Mutating a nanobody against Thermococcus TATA-box-binding protein

The target is TATA-box-binding protein from Thermococcus: MLIAMEYKIVNIVVSGHLGSQINLEKLLELDNFSYDPEYYHGGYLRLSNGLSVTIYRTGKYIIPGVKRLEDIEPSFDEMIRYLSKLIDVSNAEKPKIRNLVISGKLEEKLSLEELAIKLPNVEYDPEQFPGLILKFNKSLTVLLFNSGRFVVVGAKSLEEAENAIKKLKKLLKS

The starting nanobody, numbered sequentially along the chain: QVQLVETGGGLVQPGGSLRLSCTASGFAYTIFFVTWYRQAPGKQRELVAVIISAIDEINYTDSVRGRFTISRDNTKNMVYLQMNSLKPEDTAVYYCNVNLLSSWGQGTQVTVSS

All structures and effects on binding here were computed, and none was measured.

The first variant was Y29F+A54I+L100I. Tyr29 in CDR1 grazed the target's Pro64, Ala54 in CDR2 lay against its Val10 and Val151 with a backbone hydrogen bond to Ser103, and Leu100 in CDR3 rested on its Phe129. The prediction was a regression from the starting design, which remained the reference. Ile100 additionally reached the target's Ile133 and Leu143, but Ile54 lost Val10 and the Ser103 bond, and binder Leu47 lost its backbone bond to target Glu127. Those losses may have mattered, though no mutation was isolated.

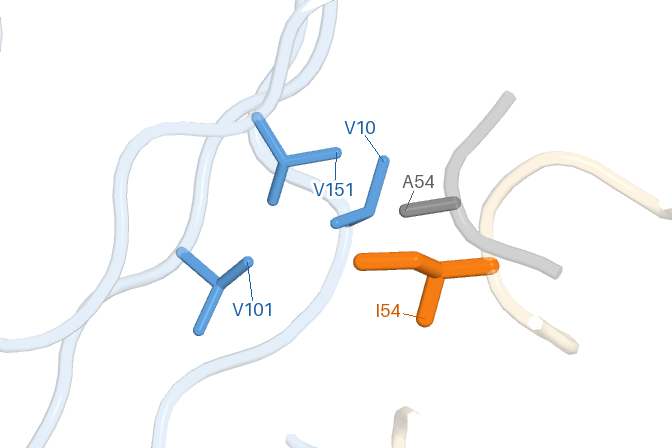
A54I beside target Val10, Val101 and Val151, with the old side chain gray, the new one orange and target residues blue. Each close-up shows one of several predicted models, with close polar atoms joined by dashes; some don't hold up in repeat predictions, and the text doesn't count them.

A28Y replaced a CDR1 alanine that touched the target's Thr54. Predicted binding remained comparable, and the reference stayed. Tyr28 met the target's Ile62 and hydrogen-bonded to its Lys60, while binder Leu47 lost its backbone bond, so gains and losses may have cancelled.

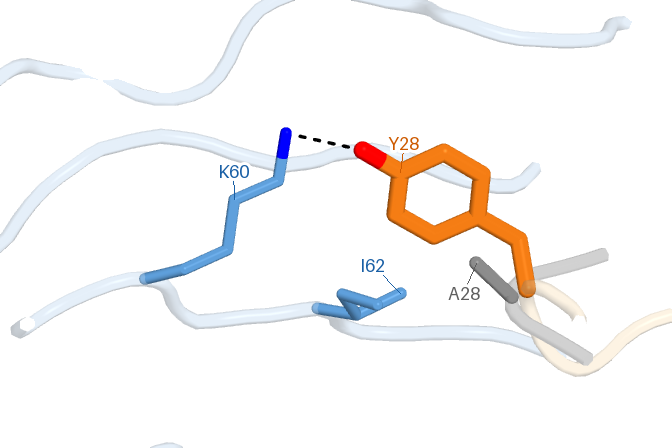
A28Y near target Lys60 and Ile62, with the old binder laid onto the new pose.

V50T+I55V+E57S changed CDR2, where Val50 touched the target's Pro130, Ile55 lay against its Phe145 and Arg149, and Glu57 hydrogen-bonded to its Ser147. Against the reference, this was computed to be weaker. Thr50 kept Pro130, but the shorter Val55 no longer reached Phe145, Ser57 had no steady partner, and the Leu47 bond went again. Reduced coverage of the target's aromatic ring is one plausible cause.

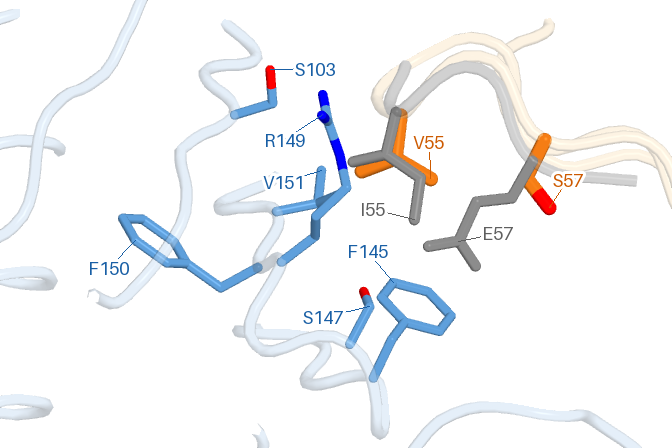
I55V and E57S with target Phe145, Ser147 and Arg149.

L100Q changed only the leucine resting on the target's Phe129. When it was modeled, the complex was greatly destabilized. No reliable binding arrangement emerged, so there were no new contacts to read. A polar amide is probably a poor substitute for a hydrocarbon against a phenyl ring.

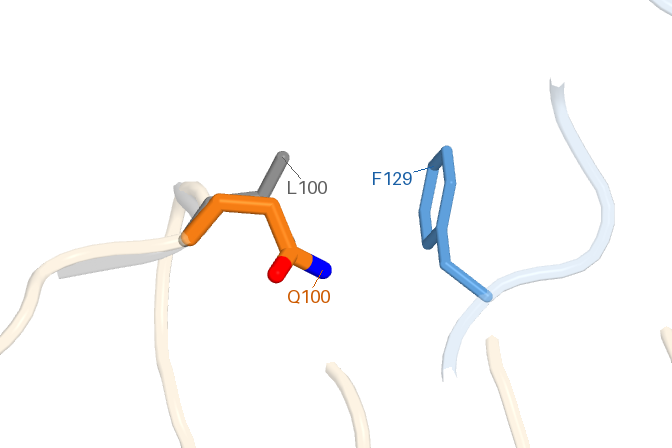
L100Q beside target Phe129, with the variant laid onto the earlier design's pose.

T30H replaced a CDR1 threonine that sat against the target's Asn11 and hydrogen-bonded to both it and the Gly65 backbone. The mutation presumably left the binder on par with the reference, and it was not kept. His30 still touched Asn11 without those hydrogen bonds, suggesting that they contributed little net stability.

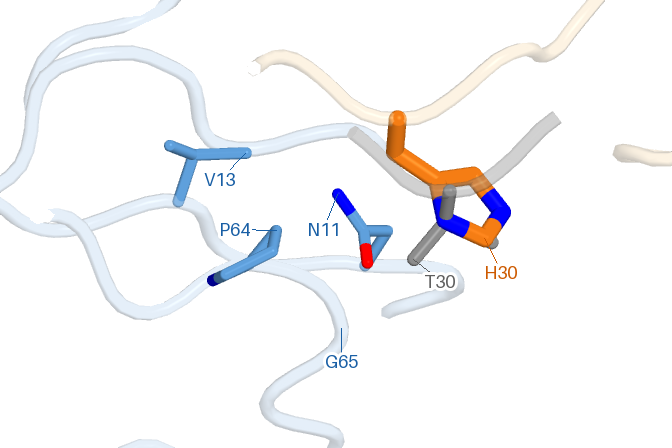
T30H among target Asn11, Val13, Pro64 and Gly65.

T30I put a nonpolar side chain in place of that same hydrogen-bonding threonine. The predicted consequence was preserved binding, and Thr30 stayed. Ile30 lay against the target's Asn11 and Gly65, and binder Phe33 picked up target Val153. Simple contact apparently served about as well here, perhaps because interface hydrogen bonds largely replace bonds to water.

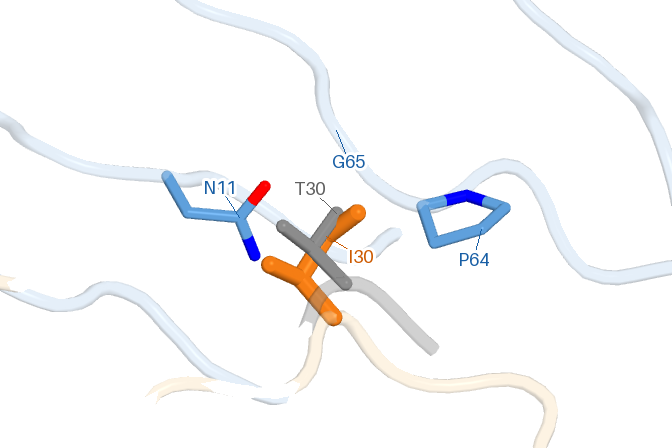
T30I with target Asn11, Pro64 and Gly65.

Next came A28V+Y29W+N59D. Ala28 touched the target's Thr54, while Tyr29 and CDR2's Asn59 only brushed its Pro64 and Pro130, respectively. This was a predicted improvement and became the reference. Trp29 spread across the target's Tyr40, Thr54, Tyr56 and Ile62, whereas Val28 and Asp59 had no steady partners. A broad indole suits such an aromatic, largely nonpolar patch, but the gain can only be assigned to the three mutations together.

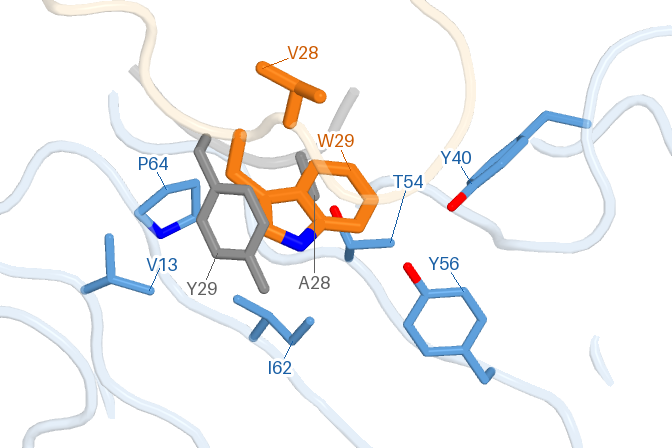
Y29W and A28V near target Tyr40, Thr54, Tyr56 and Ile62.

A54P replaced the alanine that, in this reference, touched the target's Val151 and made a backbone hydrogen bond to its Ser103. Modeled binding improved, and the mutation was carried forward. Pro54 retained both interactions and also touched target Val10. Its compact ring probably fitted between the valines while holding the loop in a suitable shape.

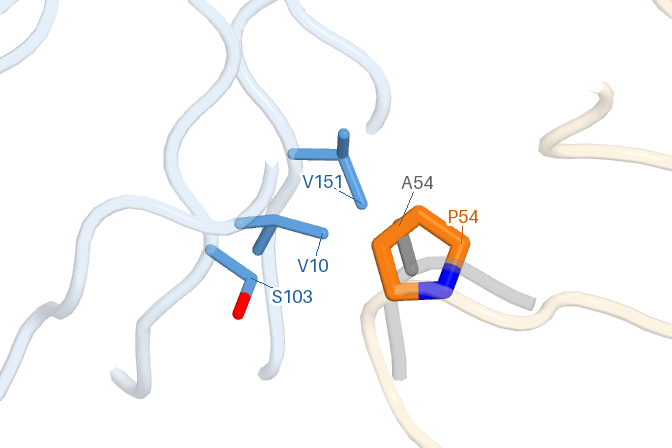
A54P with target Val10, Ser103 and Val151.

F33M+P54G+L100F changed all three CDRs. Phe33 lay against the target's Phe129 and Leu143, Pro54 against its Val10 and Val151 while bonding to Ser103, and Leu100 against Phe129. The variant was predicted to be much weaker than the reference. The binder shifted, with Met33 losing Leu143, Gly54 only skimming Val10, and binder Thr30 and Phe32 leaving target Asn11. Phe100 additionally reached the target's Ile133 and Leu143, but a looser CDR2 and reshaped nonpolar contacts may have outweighed that.

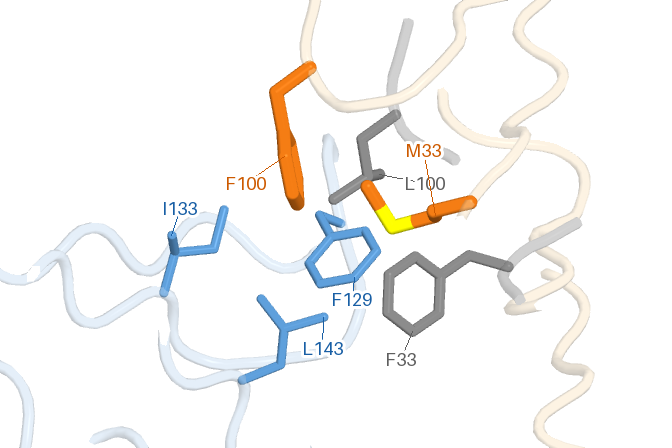
L100F and F33M with target Phe129, Ile133 and Leu143.

T30S+I55V+L100F altered residues touching the target's Asn11, its Phe145 and Arg149, and its Phe129, respectively. In the model, the complex was severely destabilized. The binder could not be placed with confidence, leaving the cause unresolved, although I55V and L100F had each appeared in an earlier unfavorable combination.

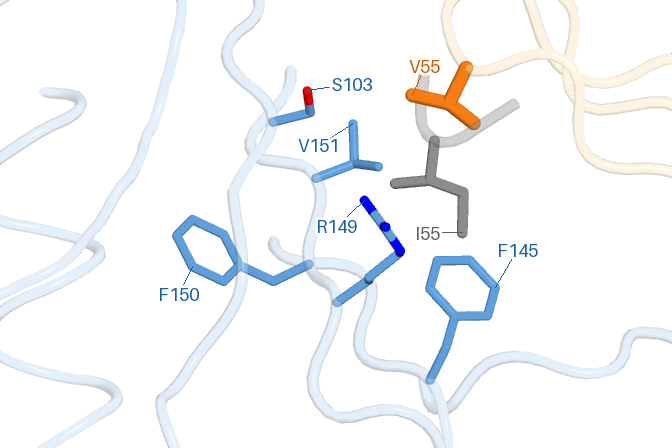
I55V near target Phe145 and Arg149, with the variant laid onto the earlier design's pose.

G26S added a side chain to a CDR1 glycine that by now only grazed the target's Tyr40. This presumably made the binder far inferior to the reference. Ser26 found no steady partner and the binder moved, separating Thr30 from target Asn11 and breaking Pro54's bond to target Ser103. Glycine allows backbone angles that other residues resist, so it may have been shaping the loop.

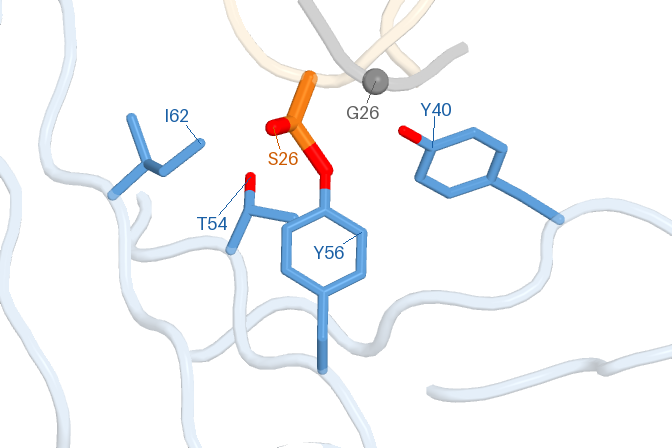
G26S near target Tyr40, Thr54, Tyr56 and Ile62, with the old binder laid onto the new pose.

F32N replaced the CDR1 ring lying against the target's Asn11 and Val101. The computed consequence was greatly weakened binding. Asn32 hydrogen-bonded to the target's Asn99 and touched its Val153, but the pose changed, pulling binder Thr30 off Asn11 and breaking the Leu47 backbone bond. A small amide apparently could not replace the ring's broad cover of the target's strands.

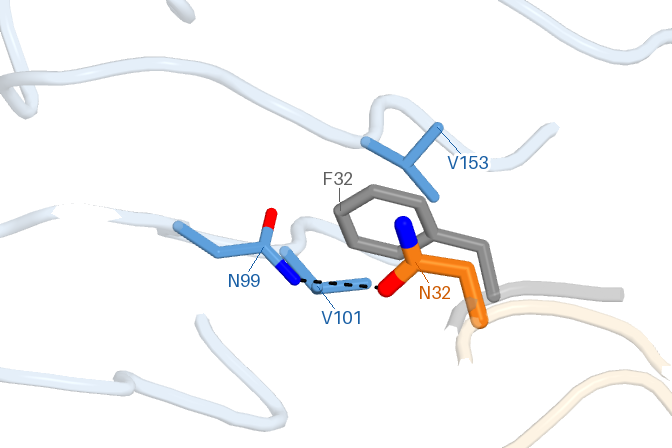
F32N with target Asn99, Val101 and Val153, with the old binder laid onto the new pose.

L100V shortened the leucine on the target's Phe129 while keeping it nonpolar. The prediction was a large regression from the reference. Val100 still touched Phe129 and also met target Ile133, and binder Gly26 and Phe27 gained contacts, so the contacts do not explain the drop. Leucine's particular shape or backbone preference may matter in addition to its hydrophobicity.

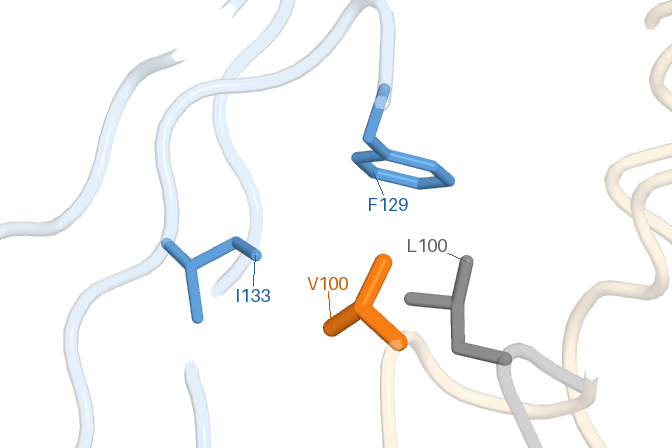
L100V with target Phe129 and Ile133.

E57R reversed the charge of a CDR2 glutamate that now had only glancing contact with the target's Ser147 and Arg149. Predicted binding improved, making this the new reference. Arg57 merely brushed the target's Pro130, Phe145 and Asn146, while binder Ile52 gained target Phe129. No salt bridge accounted for the gain, which may have come from CDR2 settling better against the aromatic patch.

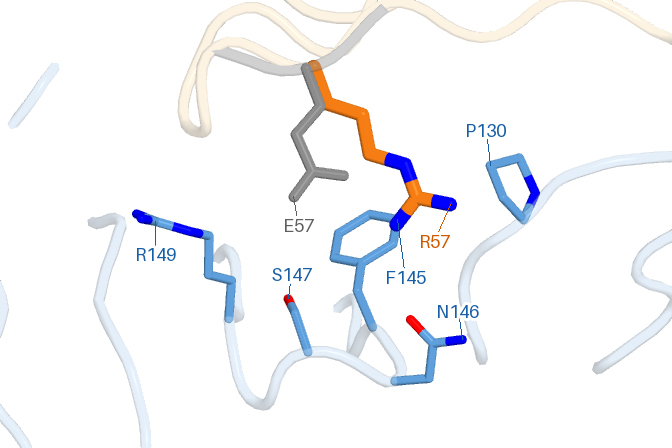
E57R among target Pro130, Phe145, Asn146, Ser147 and Arg149.

F32G+I52T+R57G changed Phe32, on the target's Asn11 and Val101, CDR2's Ile52, on its Phe129 and Phe145, and the lightly engaged Arg57. Compared with the reference, the variant was computed to be far weaker. It yielded no trustworthy pose. Stripping nonpolar surface from two sites while introducing flexible glycines probably left too little to seat the binder.

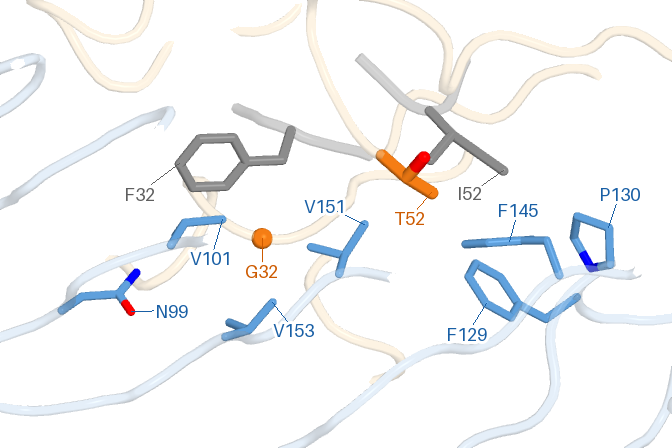
I52T and F32G with target Val101, Phe129 and Phe145.

W29Y+P54A+D59N restored three starting residues. In the current reference model, Trp29 touched the target's Val13, Pro54 touched its Val151 and bonded to Ser103, and Asp59 grazed its Pro130. The modeled complex was strongly destabilized. Yet Tyr29 kept Val13, and Ala54 kept proline's partners and added Val10, so the contacts offer little explanation. The result fitted the earlier single-mutation gain from proline, without showing how much each reversal cost.

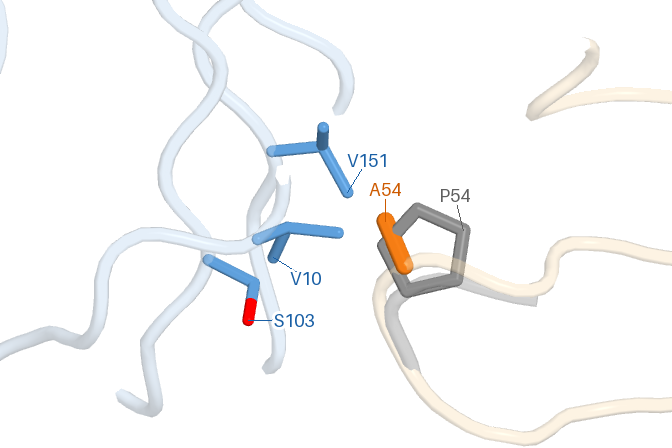
P54A with target Val10, Ser103 and Val151.

V28F+P54T+L100M changed Val28, now against the target's Tyr40 and Ile62, Pro54 at its Ser103 and Val151, and Leu100 on its Phe129. The resulting binder was presumably much inferior to the reference. Phe28 only skimmed target Pro64, and binder Ile52 lost Phe129, although Thr54 kept proline's contacts and Met100 added the target's Ile133 and Leu143. Poorer nonpolar fit or the loss of proline's rigidity could each have contributed.

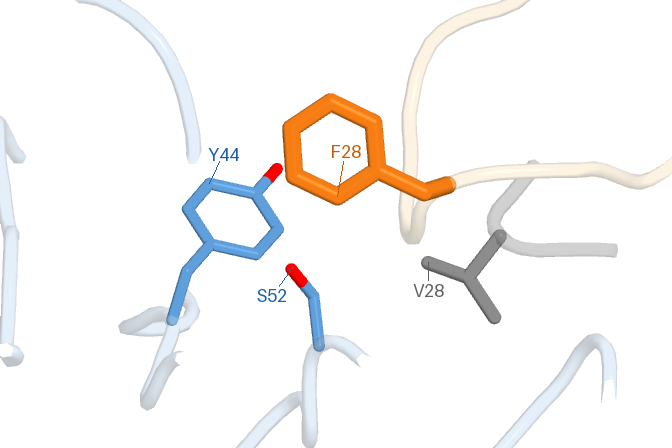
V28F with target Tyr44 and Ser52, with the old binder laid onto the new pose.

V50I+I52Y+L100I changed three residues around the target's Phe129, with Val50 also touching its Pro130 and Ile52 its Phe145. The predicted consequence was sharply weakened binding. In a shifted pose, Ile50 had no steady contact, Tyr52 traded Phe145 for Pro130, and Ile100 added the target's Ile133 and Leu143. Binder framework residues Tyr37, Arg45 and Leu47 all lost interactions with target Gln128, suggesting that extra bulk in CDR2 displaced this loop.

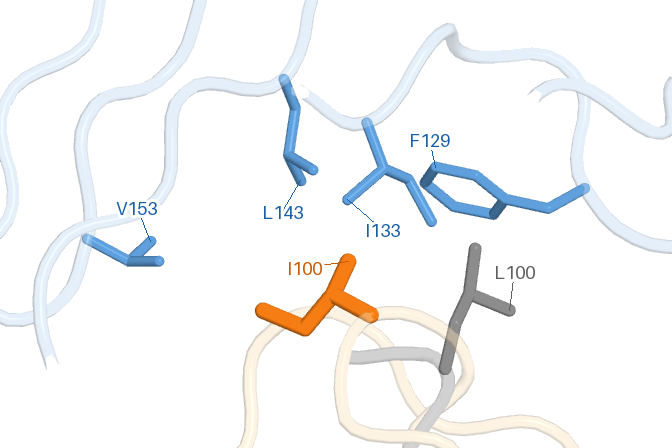
L100I with target Phe129, Ile133, Leu143 and Val153, with the old binder laid onto the new pose.

The best design overall carried A28V+Y29W+A54P+E57R+N59D. It had a confidently modeled interface and was predicted to bind far better than the start: QVQLVETGGGLVQPGGSLRLSCTASGFVWTIFFVTWYRQAPGKQRELVAVIISPIDRIDYTDSVRGRFTISRDNTKNMVYLQMNSLKPEDTAVYYCNVNLLSSWGQGTQVTVSS

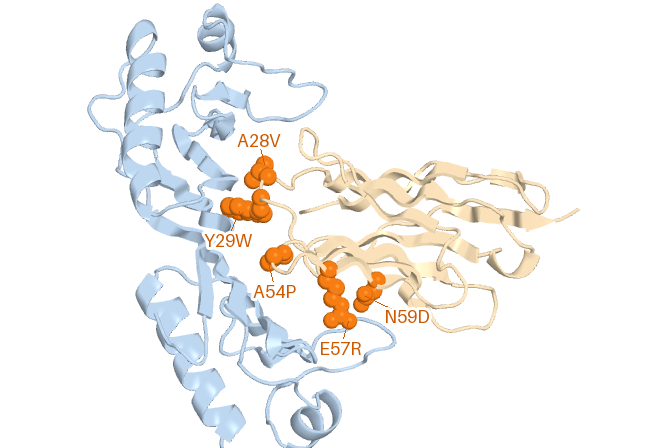
The final complex, with the target pale blue, the binder pale orange and side chains that differ from the start as orange spheres.

For this target, the predictions favor well-fitted nonpolar side chains over its strands and around Phe129. On the binder, that means aromatic Phe32 against the target's Asn11 and Val101, Phe33 against its Leu143 and Val153, and aliphatic Val50, Ile52 and Ile55 along its Phe129, Pro130 and Phe145. Binder position 100 favors leucine on Phe129, since every variant replacing it fared worse, even those reaching more target residues. Framework Tyr37, Arg45 and Leu47 hold the target's Glu127 and Gln128 through hydrogen bonds involving backbone atoms, an arrangement worth preserving.

The predictions also favor binder Gly26, a rigid Pro54 by the target's Ser103 and Val151, and arginine over glutamate at 57. Val28, Trp29 and Asp59 are supported as a group, while position 30 tolerated histidine or isoleucine. They disfavor polar replacements at binder positions 32 and 100 and, less certainly because those mutations came in combinations, shortening Ile55 or enlarging residues 50 and 52.